# Questions at the interface of an antibody and a DUF4430 protein

A glutamate on a target loop meets both antibody chains at once, lying near an arginine from one and an aspartate from the other. It belongs to the DUF4430 domain-containing protein of a Hadesarchaea archaeon, and our binder is an antibody Fv. All structures here, and all verdicts on whether a mutation helps, harms or leaves binding alone, are computed rather than measured.

Target sequence: MIVAIAAAAAYQLGYTFGATEQIAGSVSICIIDIGTEENTVLKDENVKISEKTSVFKMLQRIADVEYQEYPGVGVYVTSIDNKAATESKWWIYQVNGVYPNVAADKYIVTDGDNIVWKYTSEWPTF

Starting Fv: VH: QVQLVQSGAEVKKPGSSVKVSCKASGYNFAKYYLNWVRQAPGQGLEWMGRVLAYYGITDYAEKFKKRVTITADKSTSTAYMELSSLRSEDTAVYYCARLFDVKTGKGYWGQGTLVTVSS VL: EIVLTQSPDFQSVTPKEKVTITCSANSAVDEMYWYQQKPDQSPKLWVHGTSNLVSGVPSRFSGSGSGTDFTLTINSLEAEDAATYYCHHDRIPTATFGGGTKVEIK

This is the structural model for those sequences.
């Protein structure tokens, strides 16, 4: 009974508190194969967000994603739509033109973020 | 000119451990995978694992997973491979390598480190 | 882990004849690499990206294949081609080598 009442009260207050944790908006996600002469856009989506979520979870909403979990690091994306990472070509992501120093599951998106996943043979320079 | 220079040959007793070093120069060490490959006398190549120091991640071959530890020190551009619980069948030449560099179209190998395990 | 199975383990071949080496993966890979190794030497990358010869590799070599089945071919065997050849894949998270194919001059 006390747990049920506390849950109901938290649900009511969640309308005011949950608003600070709810994210209403959208992000753009572009998936690009980086070529030597030209780049190929594989997907380009606008995706609505309604709750706190990561770059990784947003990718999973629009693509078939394989990944490895590395303790202390996070998720390393190893395949997007059957395009697999190797030592010579791999997946990296940008948010708003910047390469984050965190794994995709650690990056929390905000309204208006522009996310680009690149299948590339070159590391970005900092 | 990419170079991979390994530590010298070692003679070890069964049950001990060996730690082989690989010092890299001529490229951004942390940003590319460095592999460990061994070859026992008269035998084929065996991939043991690799490290990508930039993210601090390692991958291991299933055969070696429980006995091998691969590490990297970004400040010295040096990778290490430690193999524990040595047995006579671990006698081999151990290589560090960048197996393929897409920019140059080449692979780069260390000179190899002979580890002999005998009683 | 992706296991690579090379066939045959060993070939003794008359000079000028064709050598065919196969590499089968137990799961699809995007591309195959081939290494040549002569006795008492470190391996040398010979083919990358399934079919791209490393600079200096003679044009009598060719690589082909896709999915799970890959081939290295020597169209007309020369004495200097006697070596052991290994296939290799680098698909994350692990890499492996095939068991090797020793090619000898008959």
């Amino acid at each position: 009974m006390i747990v049920a009442i506390a849950a109901a009260a938290a649900y009511q207050l969640g309308y005011t508190f949950g608003a600070t944790e709810q994210i209403a908006g959208s992000v753009s996600i572009c998936i690009i194969d980086i070529g030597t002469e030209e780049n190929t856009v594989l997907k380009d989506e606008n995706v609505k967000i309604s709750e706190k979520t990561s770059v990784f979870k947003m990718l999973q909403r629009i693509a078939d994603v394989e990944y490895q979990e590395y303790p202390g690091v996070g998720v390393y994306v190893t395949s997007i739509d059957n395009k697999a990472a190797t030592e010579s070509k791999w997946w990296i992501y940008q948010v708003n033109g910047v390469y984050p120093n965190v794994a995709a599951d650690k990056y929390i998106v905000t309204d208006g973020d522009n996310i680009v996943w690149k299948y590339t043979s070159e590391w970005p320079t900092f | 000119q990419v170079q991979l220079v390994q530590s010298g040959a070692e003679v070890k007793k069964p049950g001990s451990s060996v730690k082989v070093s690989c010092k890299a120069s001529g490229y951004n060490f942390a940003k590319y995978y460095l592999n460990w490959v061994r070859q026992a006398p008269g035998q084929g190549l065996e991939w043991m694992g690799r490290v990508l120091a930039y993210y601090g991640i390692t991958d291991y071959a299933e055969k070696f997973k429980k006995r091998v530890t691969i590490t990297a020190d970004k400040s010295t551009s040096t990778a290490y491979m430690e193999l524990s619980s040595l047995r006579s069948e671990d006698t081999a030449v151990y290589y560090c390598a960048r197996l393929f560099d897409v920019k140059t179209g080449k692979g780069y190998w260390g000179q190899g480190t002979l580890v002999t395990v005998s009683s | 882990e992706i296991v690579l199975t090379q066939s045959p383990d060993f070939q003794s071949v008359t000079p000028k004849e064709k050598v065919t080496i196969t590499c089968s993966a137990n799961s699809a890979v995007d591309e195959m690499y081939w290494y040549q190794q002569k006795p008492d030497q470190s391996p040398k990358l010979w083919v990358h990206g399934t079919s791209n010869l490393v600079s200096g590799v003679p044009s009598r070599f060719s690589g082909s294949g896709s999915g799970t089945d890959f081939t290295l071919t020597i169209n007309s065997l020369e004495a200097e081609d006697a070596a052991t050849y290994y296939c290799h894949h680098d698909r994350i998270p692990t890499a492996t080598f095939g068991g090797g194919t020793k090619v000898e001059i008959k």

HC and LC mark the binder's heavy and light chains, each numbered sequentially rather than by an antibody scheme. The glutamate is target E87, which initially forms a salt bridge with HC R50 and a hydrogen bond with HC N35. Several residues of CDR-H1 and CDR-H2 gather around target W123. Each design mutates the template, meaning the best design so far.

## Design 1

LC D90, in CDR-L3, sits near the like charge of target E87. What does LC D90->S do?

Prediction: The computed affinity is lower. Aspartate rests against target T86 and E87 and hydrogen-bonds to the E87 backbone, whereas serine hardly reaches either. Those contacts apparently outweigh any relief from repulsion.

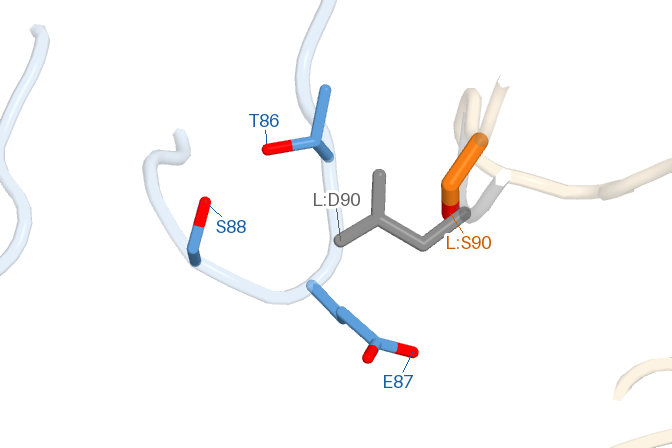
LC D90->S, with the old side chain in gray, the new one in orange, and target T86, E87 and S88 in blue. The close-ups each come from a single predicted structure, whose polar contacts are dashed; the text goes by what most predictions agree on, which may be fewer bonds.

## Design 2

What happens when HC Y33->F removes a hydroxyl from CDR-H1?

Prediction: The modelled affinity is higher, and this becomes the template. Either ring lies against target E87, while new contacts appear between HC Y32 and target W90 and between HC V102 and target S121. The benefit may come from neighbouring residues settling closer.

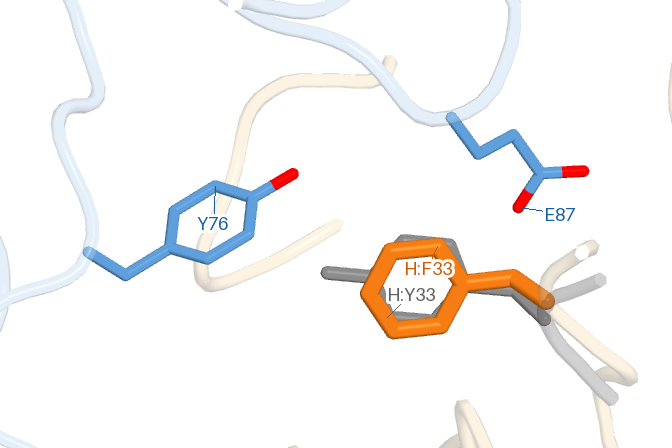
HC Y33->F beside target Y76 and E87.

## Design 3

How does the same substitution fare in CDR-L1, as LC Y33->F?

Prediction: Here the predicted affinity is lower. This tyrosine hydrogen-bonds to target S88, and phenylalanine keeps no stable contact. The hydroxyl seems to be this residue's link to the target.

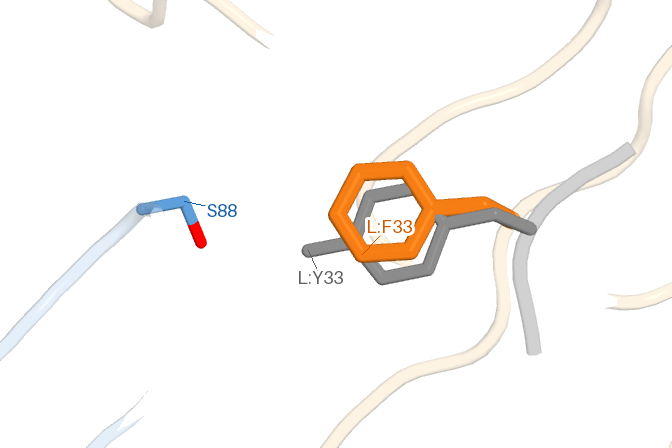
LC Y33->F beside target S88.

## Design 4

What if HC Y54->T puts a small polar side chain into CDR-H2?

Prediction: Affinity is predicted to be lower. The tyrosine ring leans on target W123, which threonine is probably too short to reach. Next door, HC Y55 also loses target Y76.

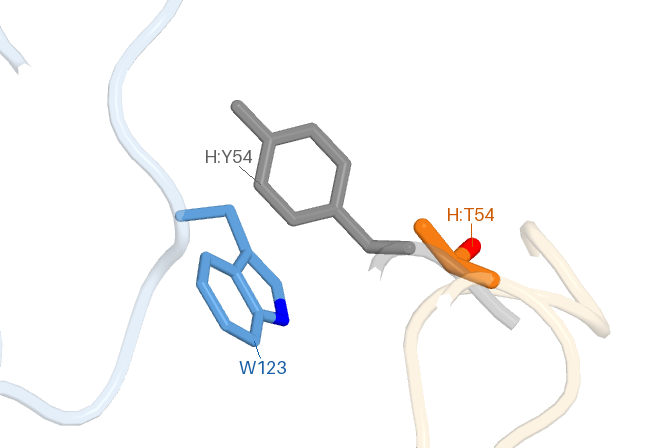
HC Y54->T with target W123.

## Design 5

How does CDR-H2 respond to a larger hydrophobic residue, HC I57->F?

Prediction: The computed affinity is much lower. Isoleucine touches target Y70, V73 and Y76, but phenylalanine retains only Y70. HC L52 gains contact with target W123, while HC K31 and Y32 lose packing there. The flat ring may fit poorly enough to disturb the adjacent loop.

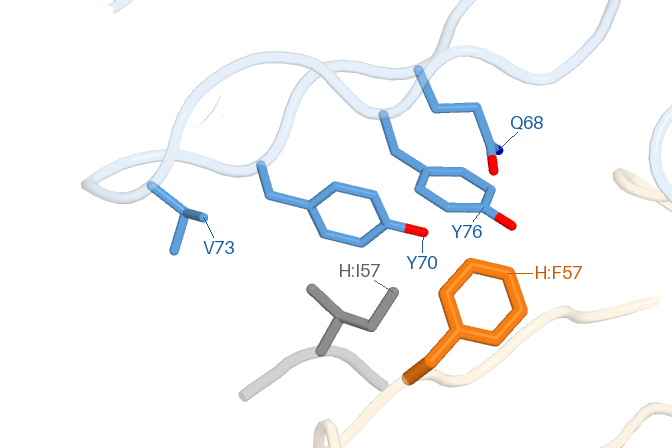
HC I57->F among target Q68, Y70, V73 and Y76.

## Design 6

One position along, what comes of HC T58->I?

Prediction: This design has lower predicted affinity. Both residues merely graze target Y70, so the contacts do not explain the drop.

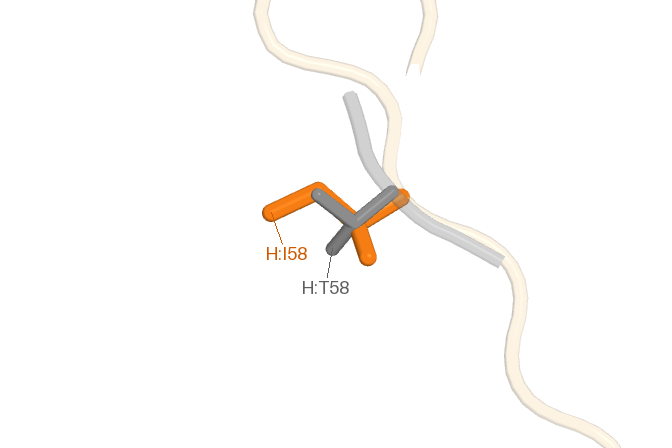
HC T58->I, with no target residue near enough to draw.

## Design 7

What does a different aromatic ring bring, as in HC Y54->H?

Prediction: Modelled affinity comes out lower. Histidine only brushes target W123, where tyrosine sits against it. A smaller, more polar ring probably offers the tryptophan too little surface.

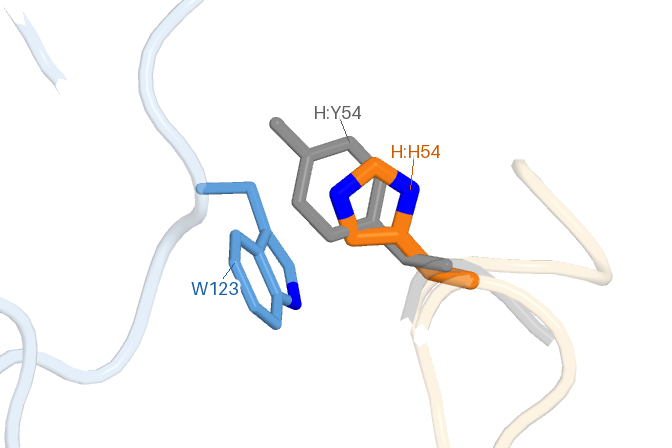
HC Y54->H with target W123.

## Design 8

HC Y32->R places a positive charge in CDR-H1. What follows?

Prediction: Much lower affinity is expected. Tyrosine contacts target W90 and W123, while arginine just skims W90. HC Y55, V102 and K103 lose target contacts too. A ring plausibly suits these tryptophans better than a flexible, charged chain.

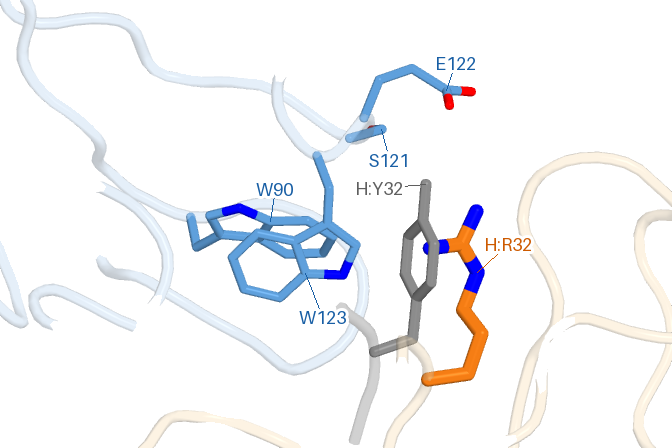
HC Y32->R near target W90, S121, E122 and W123.

## Design 9

What is the effect of removing a CDR-H2 hydroxyl with HC Y55->F?

Prediction: The predicted affinity is lower. The ring keeps target W123 but loses Y76, the binding pose shifts, and HC Y32 leaves both target tryptophans. The hydroxyl may help position the loop, though no hydrogen bond to the target accounts for this.

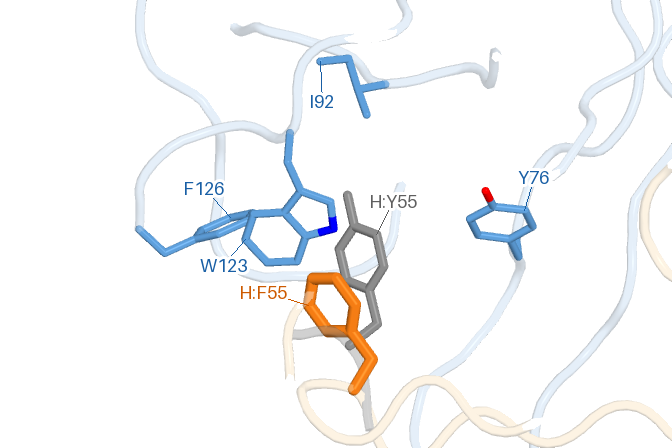
HC Y55->F near target Y76, I92, W123 and F126.

## Design 10

HC I57->V trims a single carbon. Which way does that go?

Prediction: Affinity is computed to be far lower. Like phenylalanine, valine keeps target Y70 and loses V73 and Y76. Since both a larger and a smaller residue give up the same contacts, the site seems to select for isoleucine's shape and reach.

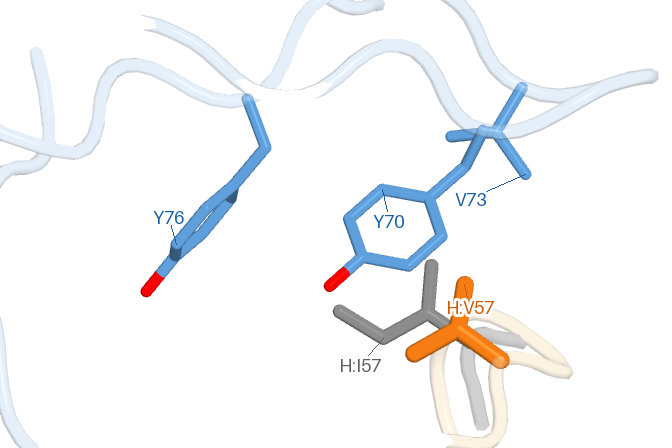
HC I57->V among target Y70, V73 and Y76.

## Design 11

What about reversing a charge in CDR-H2 with HC D59->K?

Prediction: The expected affinity is far lower. Aspartate touches target Y70 and hydrogen-bonds to it. With lysine, the complex cannot be placed reliably, so loss of a hydrogen-bond acceptor is only a tentative explanation.

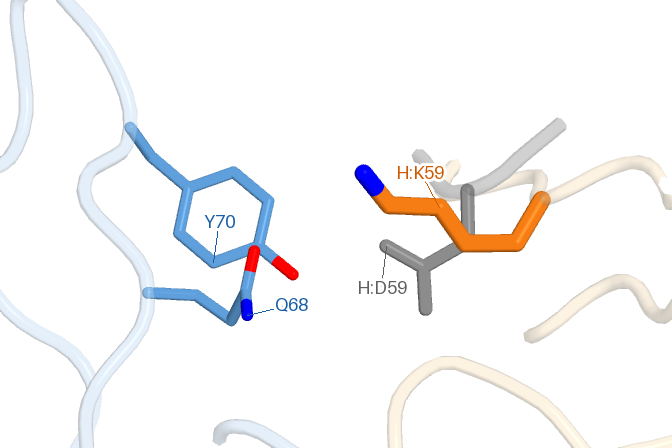
HC D59->K beside target Q68 and Y70.

## Design 12

Turning to CDR-H3, what does the longer side chain of HC V102->L do?

Prediction: Affinity is predicted to be higher, and the mutation joins the template. Valine touches target S88 and S121, leucine only S121. Elsewhere, HC Y32 gains target E122, and HC Y54 and Y55 gain target N101, although HC Y55 leaves target W123. This wider rearrangement may supply the benefit.

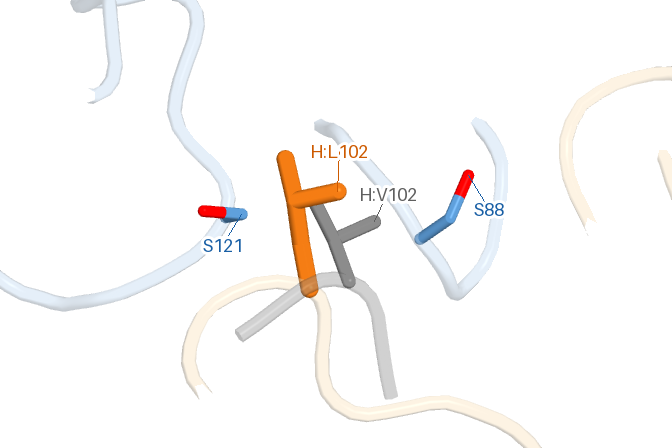
HC V102->L with target S88 and S121.

## Design 13

What results when HC K31->N removes a charge from CDR-H1?

Prediction: Higher computed affinity makes this the new template. Both residues lie against target W123 and form a backbone hydrogen bond with it, while HC Y32 loses its contact with that tryptophan. These contacts leave the gain unexplained.

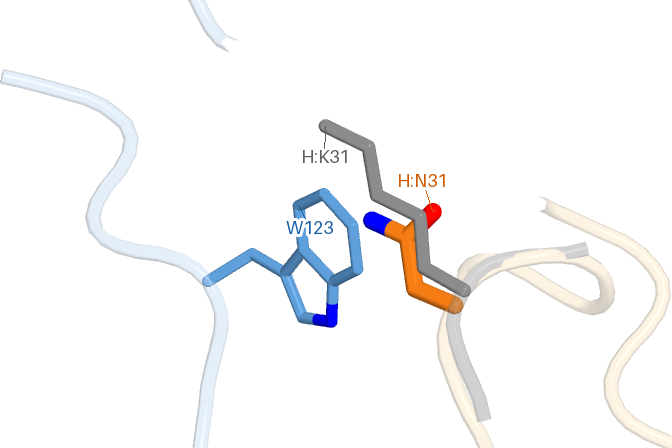
HC K31->N beside target W123.

## Design 14

On this template, how does HC Y54->S fare?

Prediction: Its modelled affinity is much lower. By now the tyrosine hydrogen-bonds to the backbone of target Y99 and P100 and nestles against P100, N101 and W123. Serine maintains none of this, presumably because its hydroxyl lacks a ring to carry it across the gap.

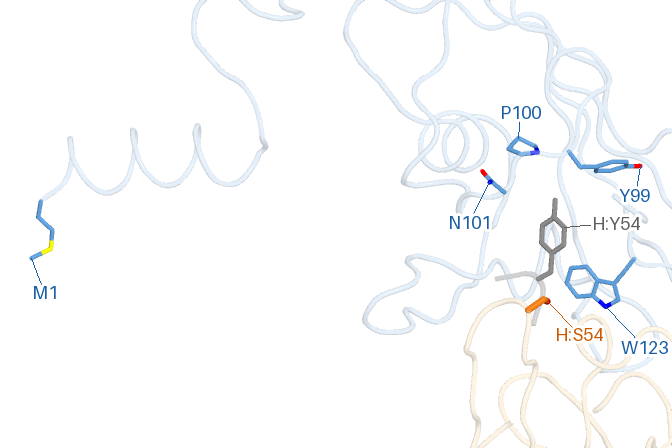
HC Y54->S near target Y99, P100, N101 and W123.

## Design 15

What happens at the base of CDR-H3 with HC A97->G?

Prediction: The predicted affinity is about the same, and the template keeps alanine. Neither residue has more than glancing contact with target E87, so the methyl group probably adds little to the interface.

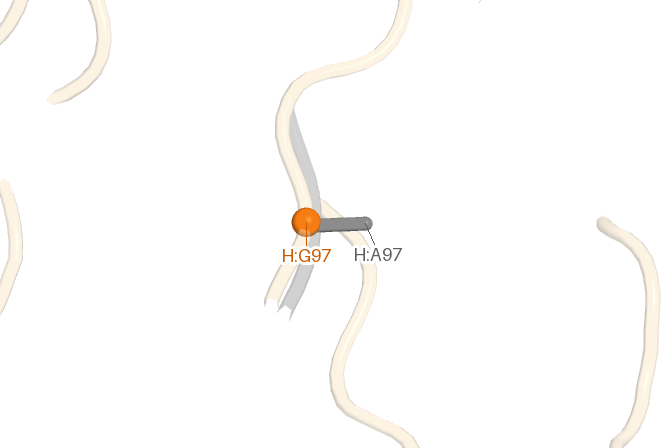
HC A97->G, with no target residue close enough to show.

## Design 16

HC L99->I moves a side-chain branch in CDR-H3. What would you expect?

Prediction: Computed affinity is essentially unchanged, and leucine stays. Both isomers rest against target E87, but only leucine shows a backbone hydrogen bond to it. That bond may contribute little overall.

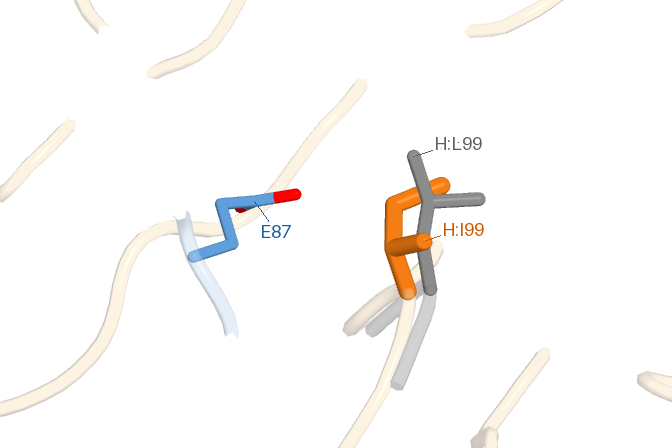
HC L99->I beside target E87.

## What does this target want?

The best design is design 13, which combines HC Y33->F, HC V102->L and HC K31->N. Its predicted affinity is far higher than that of the starting Fv, and its interface is modelled with confidence.

Final Fv: VH: QVQLVQSGAEVKKPGSSVKVSCKASGYNFANYFLNWVRQAPGQGLEWMGRVLAYYGITDYAEKFKKRVTITADKSTSTAYMELSSLRSEDTAVYYCARLFDLKTGKGYWGQGTLVTVSS VL: EIVLTQSPDFQSVTPKEKVTITCSANSAVDEMYWYQQKPDQSPKLWVHGTSNLVSGVPSRFSGSGSGTDFTLTINSLEAEDAATYYCHHDRIPTATFGGGTKVEIK

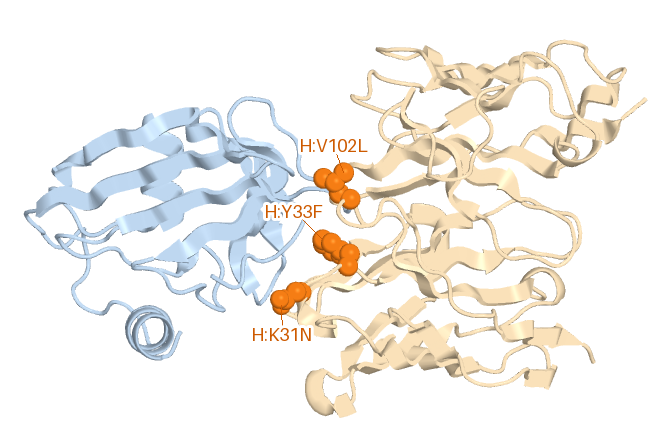
The final complex, with the target in pale blue, the binder in pale orange, and side chains that differ from the start as orange spheres.

Around target E87 and S88, the predictions favor keeping the hydrogen-bonding residues LC D90 and LC Y33, with phenylalanine at HC 33. HC N35 and LC I92 also hold this loop, and LC R91 forms a salt bridge with target E66, but these three are untested.

Across target W90, W123 and the loop around P100, they favor tyrosines at HC 32, 54 and 55, along with asparagine at HC 31 and leucine at HC 102. At the patch formed by target Y70, V73 and Y76, they favor isoleucine at HC 57 and aspartate at HC 59, with threonine between them. HC 97 and 99 tolerate the conservative mutations tried.

The predictions argue most strongly against resizing HC I57, putting a positive charge at HC 32 or 59, and cutting HC Y54 down to serine. They also favor judging each tyrosine hydroxyl by its surroundings: remove it at HC 33, but keep it at LC 33 and HC 55.